Client: My target is a DUF2089 domain-containing protein from Acidicapsa: MGISSYERQSTREHPLCQLPEEDLDFVLQFVLSSGSLKEMARLYSVSYPTIRTTLDHVITNLQQRVDGAPPDPMTNLLADLVERGELKIGNAKMIRSVYRNALEAITDKEKPQ

My starting design is a 91-residue minibinder: NNYNFSEKEAKIMLKILGGIFILLIRAGVSAKKLEEFLEKLIIAIEVLEGPKKAKKVKKRARKAIDKMDSYSDKEKESFIKKIKDYIDKFN

This is the structural model for those sequences.
Amino acid sequence: MGISSYERQSTREHPLCQLPEEDLDFVLQFVLSSGSLKEMARLYSVSYPTIRTTLDHVITNLQQRVDGAPPDPMTNLLADLVERGELKIGNAKMIRSVYRNALEAITDKEKPQ
Amino acid sequence: NNYNFSEKEAKIMLKILGGIFILLIRAGVSAKKLEEFLEKLIIAIEVLEGPKKAKKVKKRARKAIDKMDSYSDKEKESFIKKIKDYIDKFN
């Protein structure tokens, strides 16, 4: 079962796209249901407590991907430096924040200010 | 002092933040945005070279930033080369 190179390049960077397929499908249905757990319980033919537990597991899995090393090159570099003990995690987070602000400034340069 | 990083970390930060600064210059972002970013760079320089030298570097950089909108492509690349040469001193 190969994953297409397009999917690996474009979707692997987003935390949602790093979820197991079942969890990703759950998030898709949750958004299409406008966040209605009653609708989700109906769609999945399970009790409301069961769908609540399922959502909590999906949230936990998603949070782990959000908190882990994102796939972009800057985040990978910073994570590697932290792992090697060359950069404290607090300082790495500061650099990442500055990097994201810089990217925003680049995309905003074409807007009237 | 209030800085949270060692001299080794400051070298790493200078290299990374310096590269981002060059990217911002080439992207043509406003002088105001470049000055805001410069403040982050100066923190690392202060750890590496002390507050007196950091103040001198900040003054020279601000002068170039204030004129950046009138720079030719050649003048922009000359300033970028000076930034790269400065960062390379700490390798």

Where does it sit?

Consultant: On a largely helical, nonpolar surface running from the target's M74 to I106, which includes a loop carrying E86, L87 and K88. The binder approaches with its first two helices and nearby loops. All structures and binding effects we discuss are computed, not measured.

Client: Take that design as the template. What about F to W at position 5, I to P at 12 and L to R at 24?

Consultant: The predicted effect is strongly negative, with no reliable placement for the mutant. In the template, F5 rests against the target's N91, I12 against L81 and E86, and L24 against A102 and I106. Proline may disrupt the first helix, and arginine brings charge to a nonpolar patch, but their effects cannot be separated.

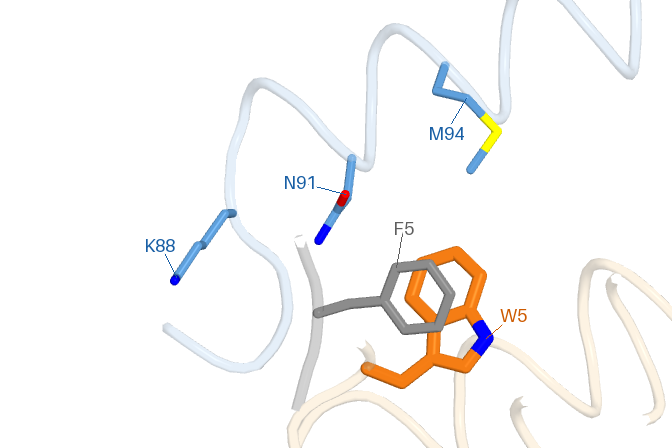
F to W at position 5 near the target's K88, N91 and M94, with the old side chain gray, the new one orange and target residues blue. Dashes in these pictures mark polar contacts in a single prediction; only those that persist from model to model count as bonds in the text.

Client: And N to H at position 4, I to Y at 20 and F to M at 37?

Consultant: This mutant comes out behind in the prediction. Originally, N4's backbone hydrogen-bonds to the target's K88 and N91, I20 meets Y99, and F37 meets V98. The new pose is uncertain, so crowding by the larger tyrosine is only a guess.

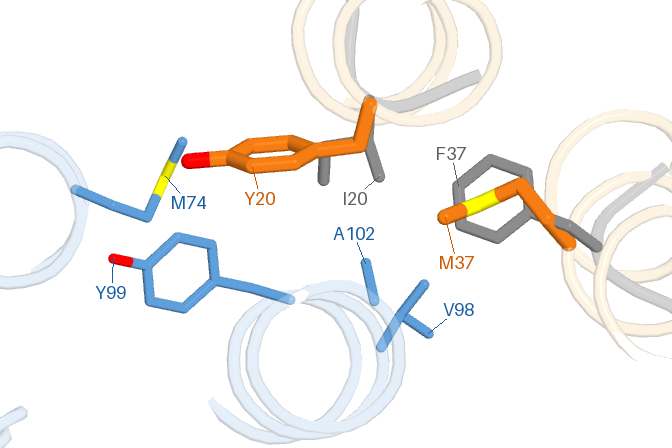
I to Y at position 20 and F to M at 37, with the target's M74, V98, Y99 and A102.

Client: How about I to D at position 12, L to A at 23 and K to R at 33?

Consultant: The combination is predicted to be highly deleterious, and its pose is unresolved. The template's L23 only grazes the target's I106, and K33 lies against A105. I suspect aspartate most: it replaces I12 with a negative charge beside the target's nonpolar L81 and acidic E86.

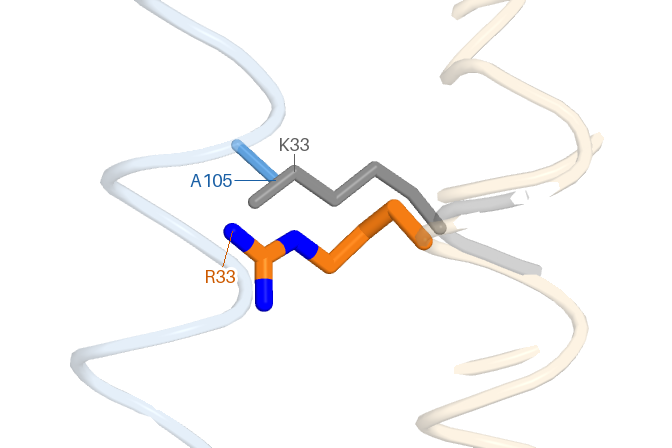
K to R at position 33, overlaid on the earlier pose beside the target's A105.

Client: What do A to H at position 27 and A to P at 31 do?

Consultant: They come out ahead in the prediction, making this mutant the template. H27 touches the target's I106 as alanine did, perhaps covering more of it with its ring. Position 31, in the second helix, has no lasting target contact either way. The contacts don't reveal which mutation helps.

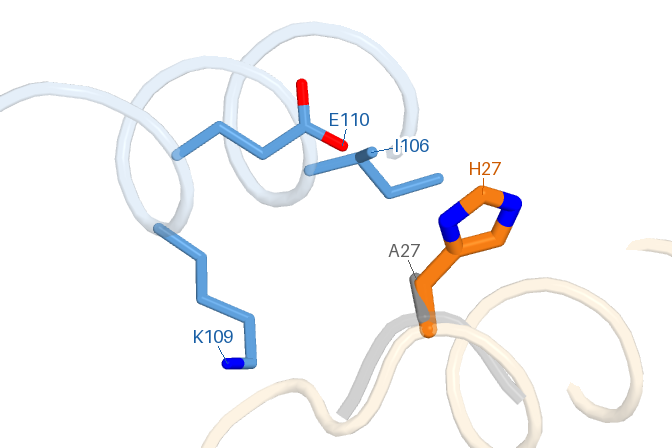
A to H at position 27, near the target's I106, K109 and E110.

Client: Next, E to N at position 9 with M to Y at 13?

Consultant: That falls far behind in the prediction, without a dependable pose. The template's E9 nestles against the target's L87 and K88, hydrogen-bonds to N91 and the K88 backbone, and forms a salt bridge with K88. Shorter, uncharged asparagine probably cannot reproduce this. Tyrosine may also crowd the target's N91 and I95, where M13 sits.

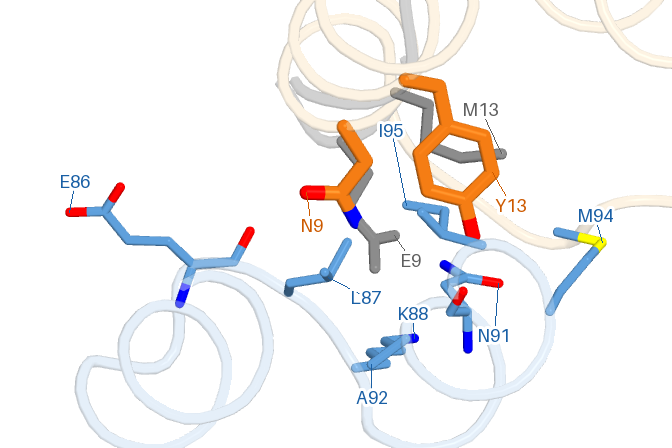
E to N at position 9 and M to Y at 13, with the target's L87, K88, N91 and I95.

Client: Suppose it's N to L at position 4 and E to K at 9?

Consultant: The predicted effect is sharply negative, and no convincing complex emerges. N4 only brushes the target's K88 in this template, so the charge reversal is the likelier cause. Lysine cannot accept E9's hydrogen bonds and may repel K88.

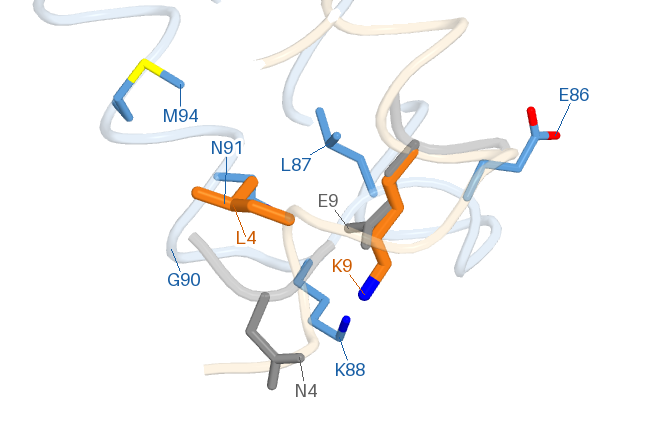
E to K at position 9 and N to L at 4, overlaid on the earlier pose by the target's K88 and N91.

Client: What about I to L at position 16 and L to A at 24?

Consultant: The pair is predicted to be beneficial, and the template takes on both. L16 keeps the contact with the target's I95 but loses M74, while A24 gives up leucine's contacts with A102 and I106. Elsewhere, the binder's L17 and K40 gain M94, and I20 gains V98. Less bulk may let the helices settle closer, though neither mutation is assessed alone.

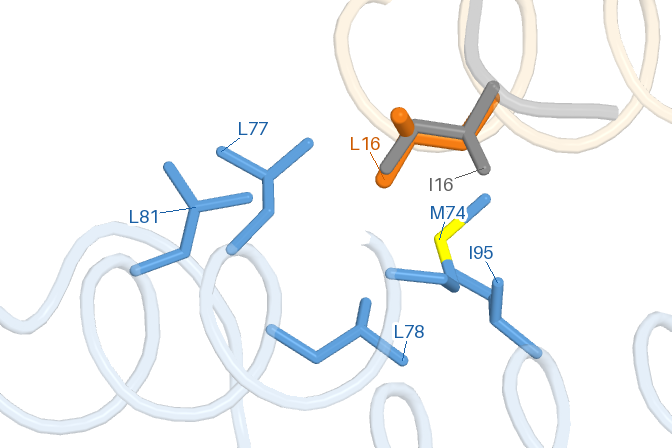
I to L at position 16, among the target's M74, L77, L78, L81 and I95.

Client: And H to N at position 27 with K to R at 33?

Consultant: These are predicted to be neutral, so the template stays. N27 retains histidine's contact with the target's I106. Where K33 hardly reaches A105, R33 lies against it and hydrogen-bonds to the N101 backbone, without a net predicted gain. Arginine's apparent tolerance here points away from it as the cause of the earlier triple mutant's setback.

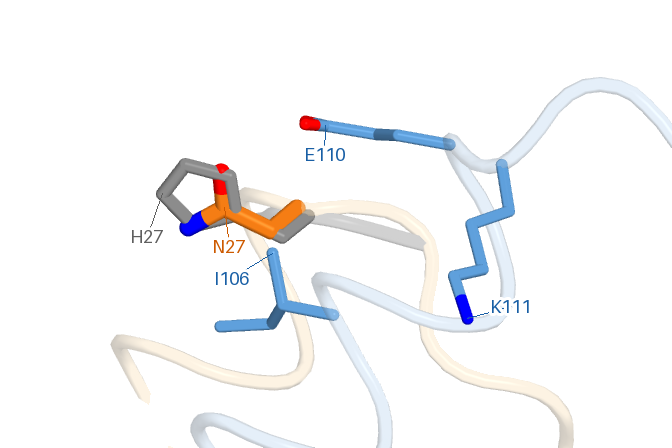
H to N at position 27, near the target's I106, E110 and K111.

Client: How do L to W at position 17 and K to I at 40 fare?

Consultant: They come out far behind in the prediction, with the binder's placement unclear. L17 fits against the target's M94, I95 and V98, and K40 lies along M94 and V98. Tryptophan may be too large there, and branched isoleucine lacks lysine's flexible reach.

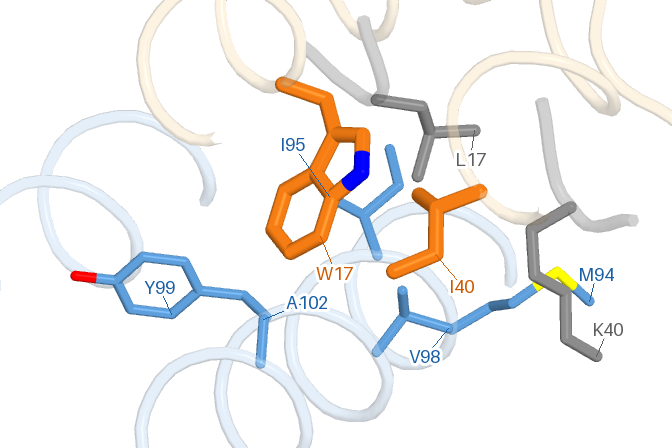
L to W at position 17 and K to I at 40, with the target's M94, I95 and V98.

Client: Consider E to S at position 9, L to F at 23 and G to V at 28.

Consultant: Together they are predicted to be strongly deleterious, leaving no trustworthy pose. The template's L23 touches the target's I106, and the G28 backbone hydrogen-bonds to K109. Valine may strain that binder loop, since glycine permits unusual backbone angles. Serine is probably too short for E9's bonds to K88 and N91.

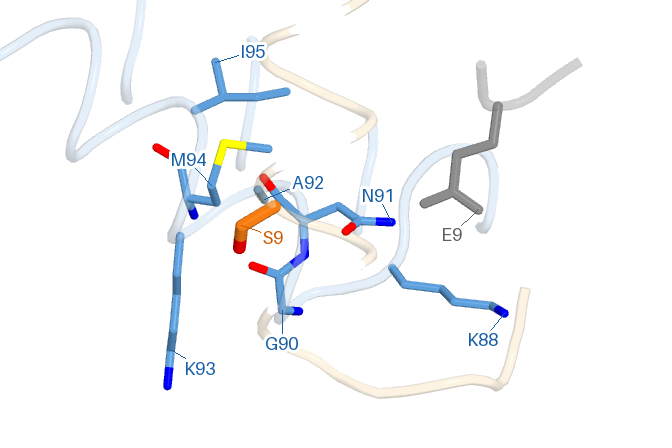
E to S at position 9, overlaid on the earlier pose near the target's K88 and N91.

Client: What happens with Y to L at position 3 and I to E at 20?

Consultant: The predicted effect is heavily negative. I20 sits among the target's M74, V98 and Y99. E20 keeps only Y99 of these, adding a hydrogen bond to the target's Y6 and a salt bridge with its R8. L3 reaches M94, whereas Y3 has no stable contact. The binder shifts, and its I12, M13 and L16 lose E86, N91 and I95, respectively. The new polar bonds apparently cannot compensate for the disturbed packing.

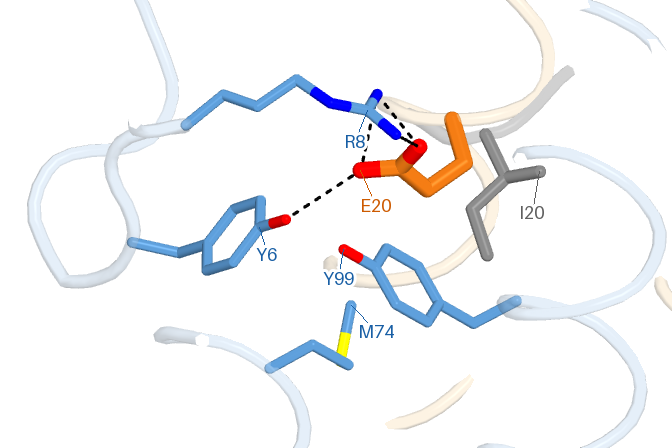
I to E at position 20, with the old binder overlaid on the new pose beside the target's Y6, R8, M74 and Y99.

Client: And E to K at position 9 paired with M to H at 13?

Consultant: The prediction puts this far behind and leaves its pose in doubt. Lysine again places positive charge where E9 bonds to the target's K88 and N91. Histidine, stiffer and more polar than methionine, may also disturb M13's contact with N91.

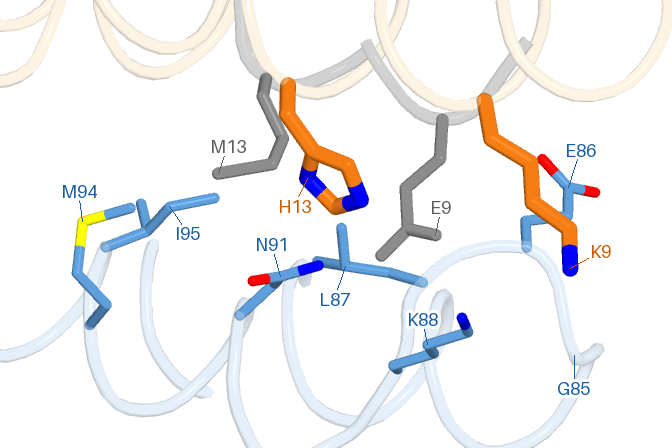
E to K at position 9 and M to H at 13, overlaid on the earlier pose by the target's K88 and N91.

Client: What about E to D at position 9 with G to I at 28?

Consultant: This is predicted to be severely deleterious, although most contacts survive. D9 keeps the target's L87 and the hydrogen bonds to K88 and N91, but no longer nestles against K88. The binder's N4 also loses its bond to K88. I28 preserves the backbone bond to K109 and adds packing there. The contacts hardly explain so large a drop; a short acid or a strained loop might.

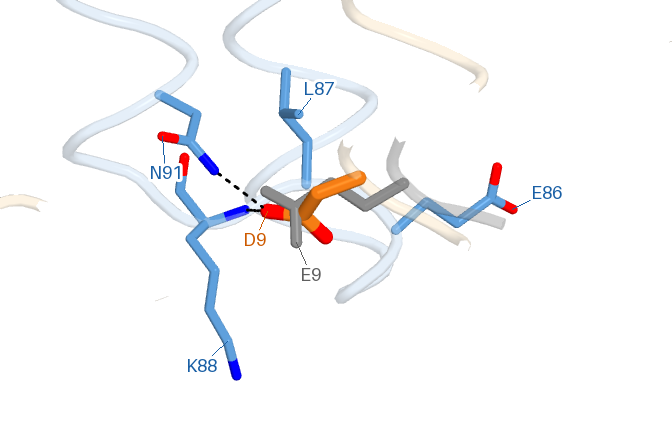
E to D at position 9, with the target's E86, L87, K88 and N91.

Client: How about I to R at position 12 and G to Y at 28?

Consultant: The predicted effect is very negative, with no credible arrangement. I12 rests on the target's E86, so arginine might seem complementary, but it may suit the nonpolar surroundings poorly. Tyrosine could instead distort the loop where G28 bonds to the target's K109.

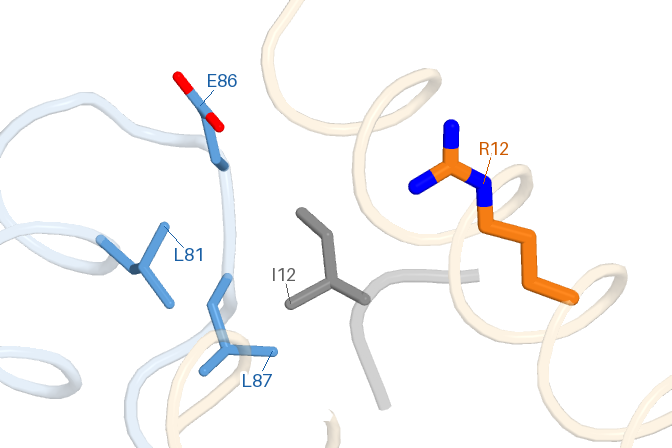
I to R at position 12, overlaid on the earlier pose near the target's L81, E86 and L87.

Client: And I to V at position 20 with H to F at 27?

Consultant: This mutant lands far behind in the prediction. V20 keeps the target's V98 and Y99 but loses M74, while F27 touches I106 as histidine does. The binder's L16 gains L77, and K33 gains a hydrogen bond to N101. Valine may leave a gap, but these modest changes don't fully explain the result.

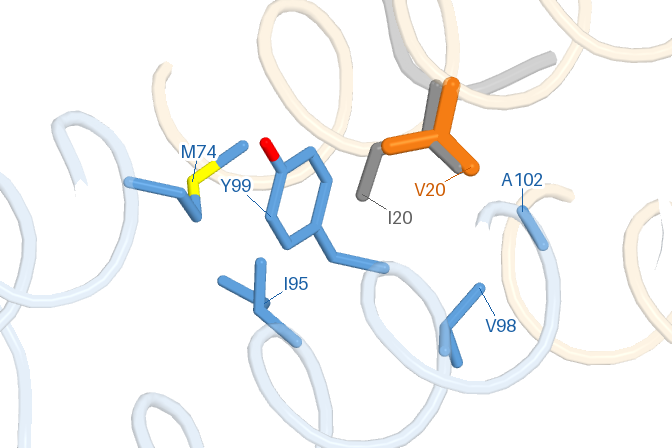
I to V at position 20, with the target's M74, V98 and Y99.

Client: What of F to Y at position 37, E to D at 75 and I to V at 83?

Consultant: The predicted effect is positive, and all three enter the template. Y37 retains phenylalanine's packing against the target's V98, N101 and A102, and adds hydrogen bonds to N101 and the A102 backbone. The binder's K33 also bonds to N101, while V29 loses I106. Positions 75 and 83, in the binder's fourth helix, have no persistent target contact before or after. The added hydroxyl is therefore a plausible explanation, though no mutant isolates it.

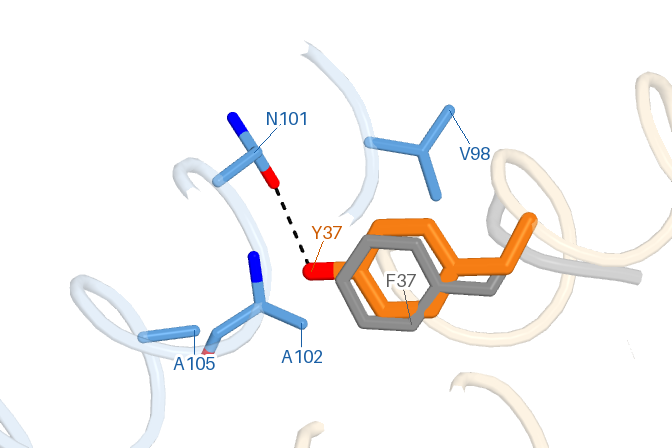
F to Y at position 37, with the target's V98, N101, A102 and A105.

Client: And N to V at position 4, E to L at 9 and L to E at 16?

Consultant: That is predicted to be highly deleterious, and the pose becomes uncertain. N4 bonds to the target's K88 through its backbone, which valine could in principle retain. However, leucine cannot make E9's side-chain hydrogen bonds, and glutamate puts charge where L16 meets the target's nonpolar I95.

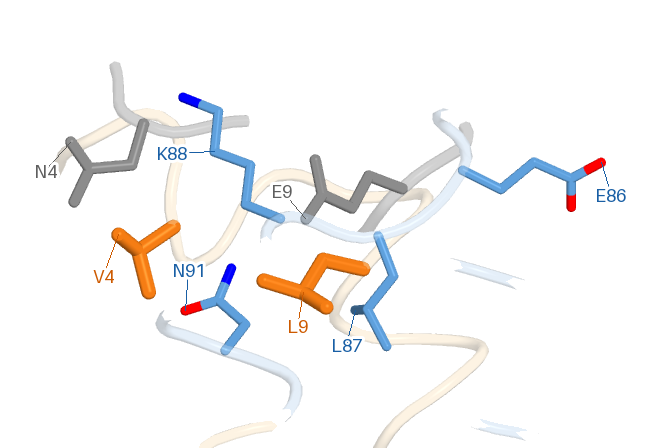
E to L at position 9 and N to V at 4, with the target's L87, K88 and N91.

Client: Which design is best overall?

Consultant: The current template, which comes out far ahead of the start and has a confidently predicted interface. It carries L16, A24, H27, P31, Y37, D75 and V83: NNYNFSEKEAKIMLKLLGGIFILAIRHGVSPKKLEEYLEKLIIAIEVLEGPKKAKKVKKRARKAIDKMDSYSDKDKESFIKKVKDYIDKFN

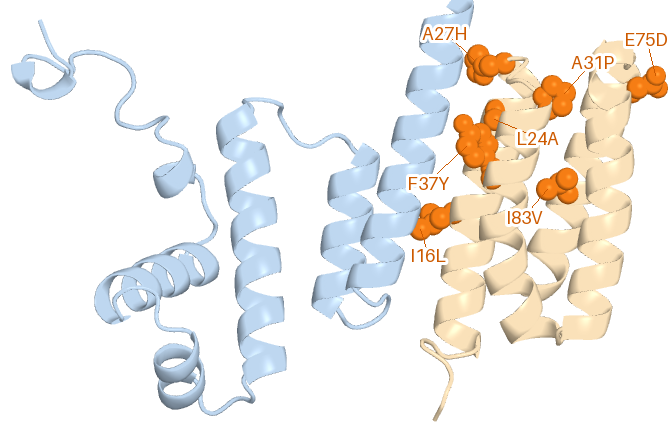
The final complex, with the target pale blue, the binder pale orange and side chains differing from the start as orange spheres.

Client: So what does this target want from a binder?

Consultant: The predictions favor a nonpolar center with polar bonds around it. The binder's L16, L17 and I20 supply medium-sized aliphatic side chains for the target's M74, M94, I95, V98 and Y99, flanked by I12, M13 and K40. At one end, glutamate at binder position 9 bonds to the target's K88 and N91. Toward the other, tyrosine at 37 combines packing with hydrogen bonds to N101 and A102, and glycine at 28 bonds to K109. Small alanine suits binder position 24, while 27 accepts histidine or asparagine.

The predictions argue against replacing the binder's E9 or G28, putting charge at 12, 16, 20 or 24, and placing bulky rings at 13, 17 or 20. Since every mutant combines mutations, each of these preferences remains an inference.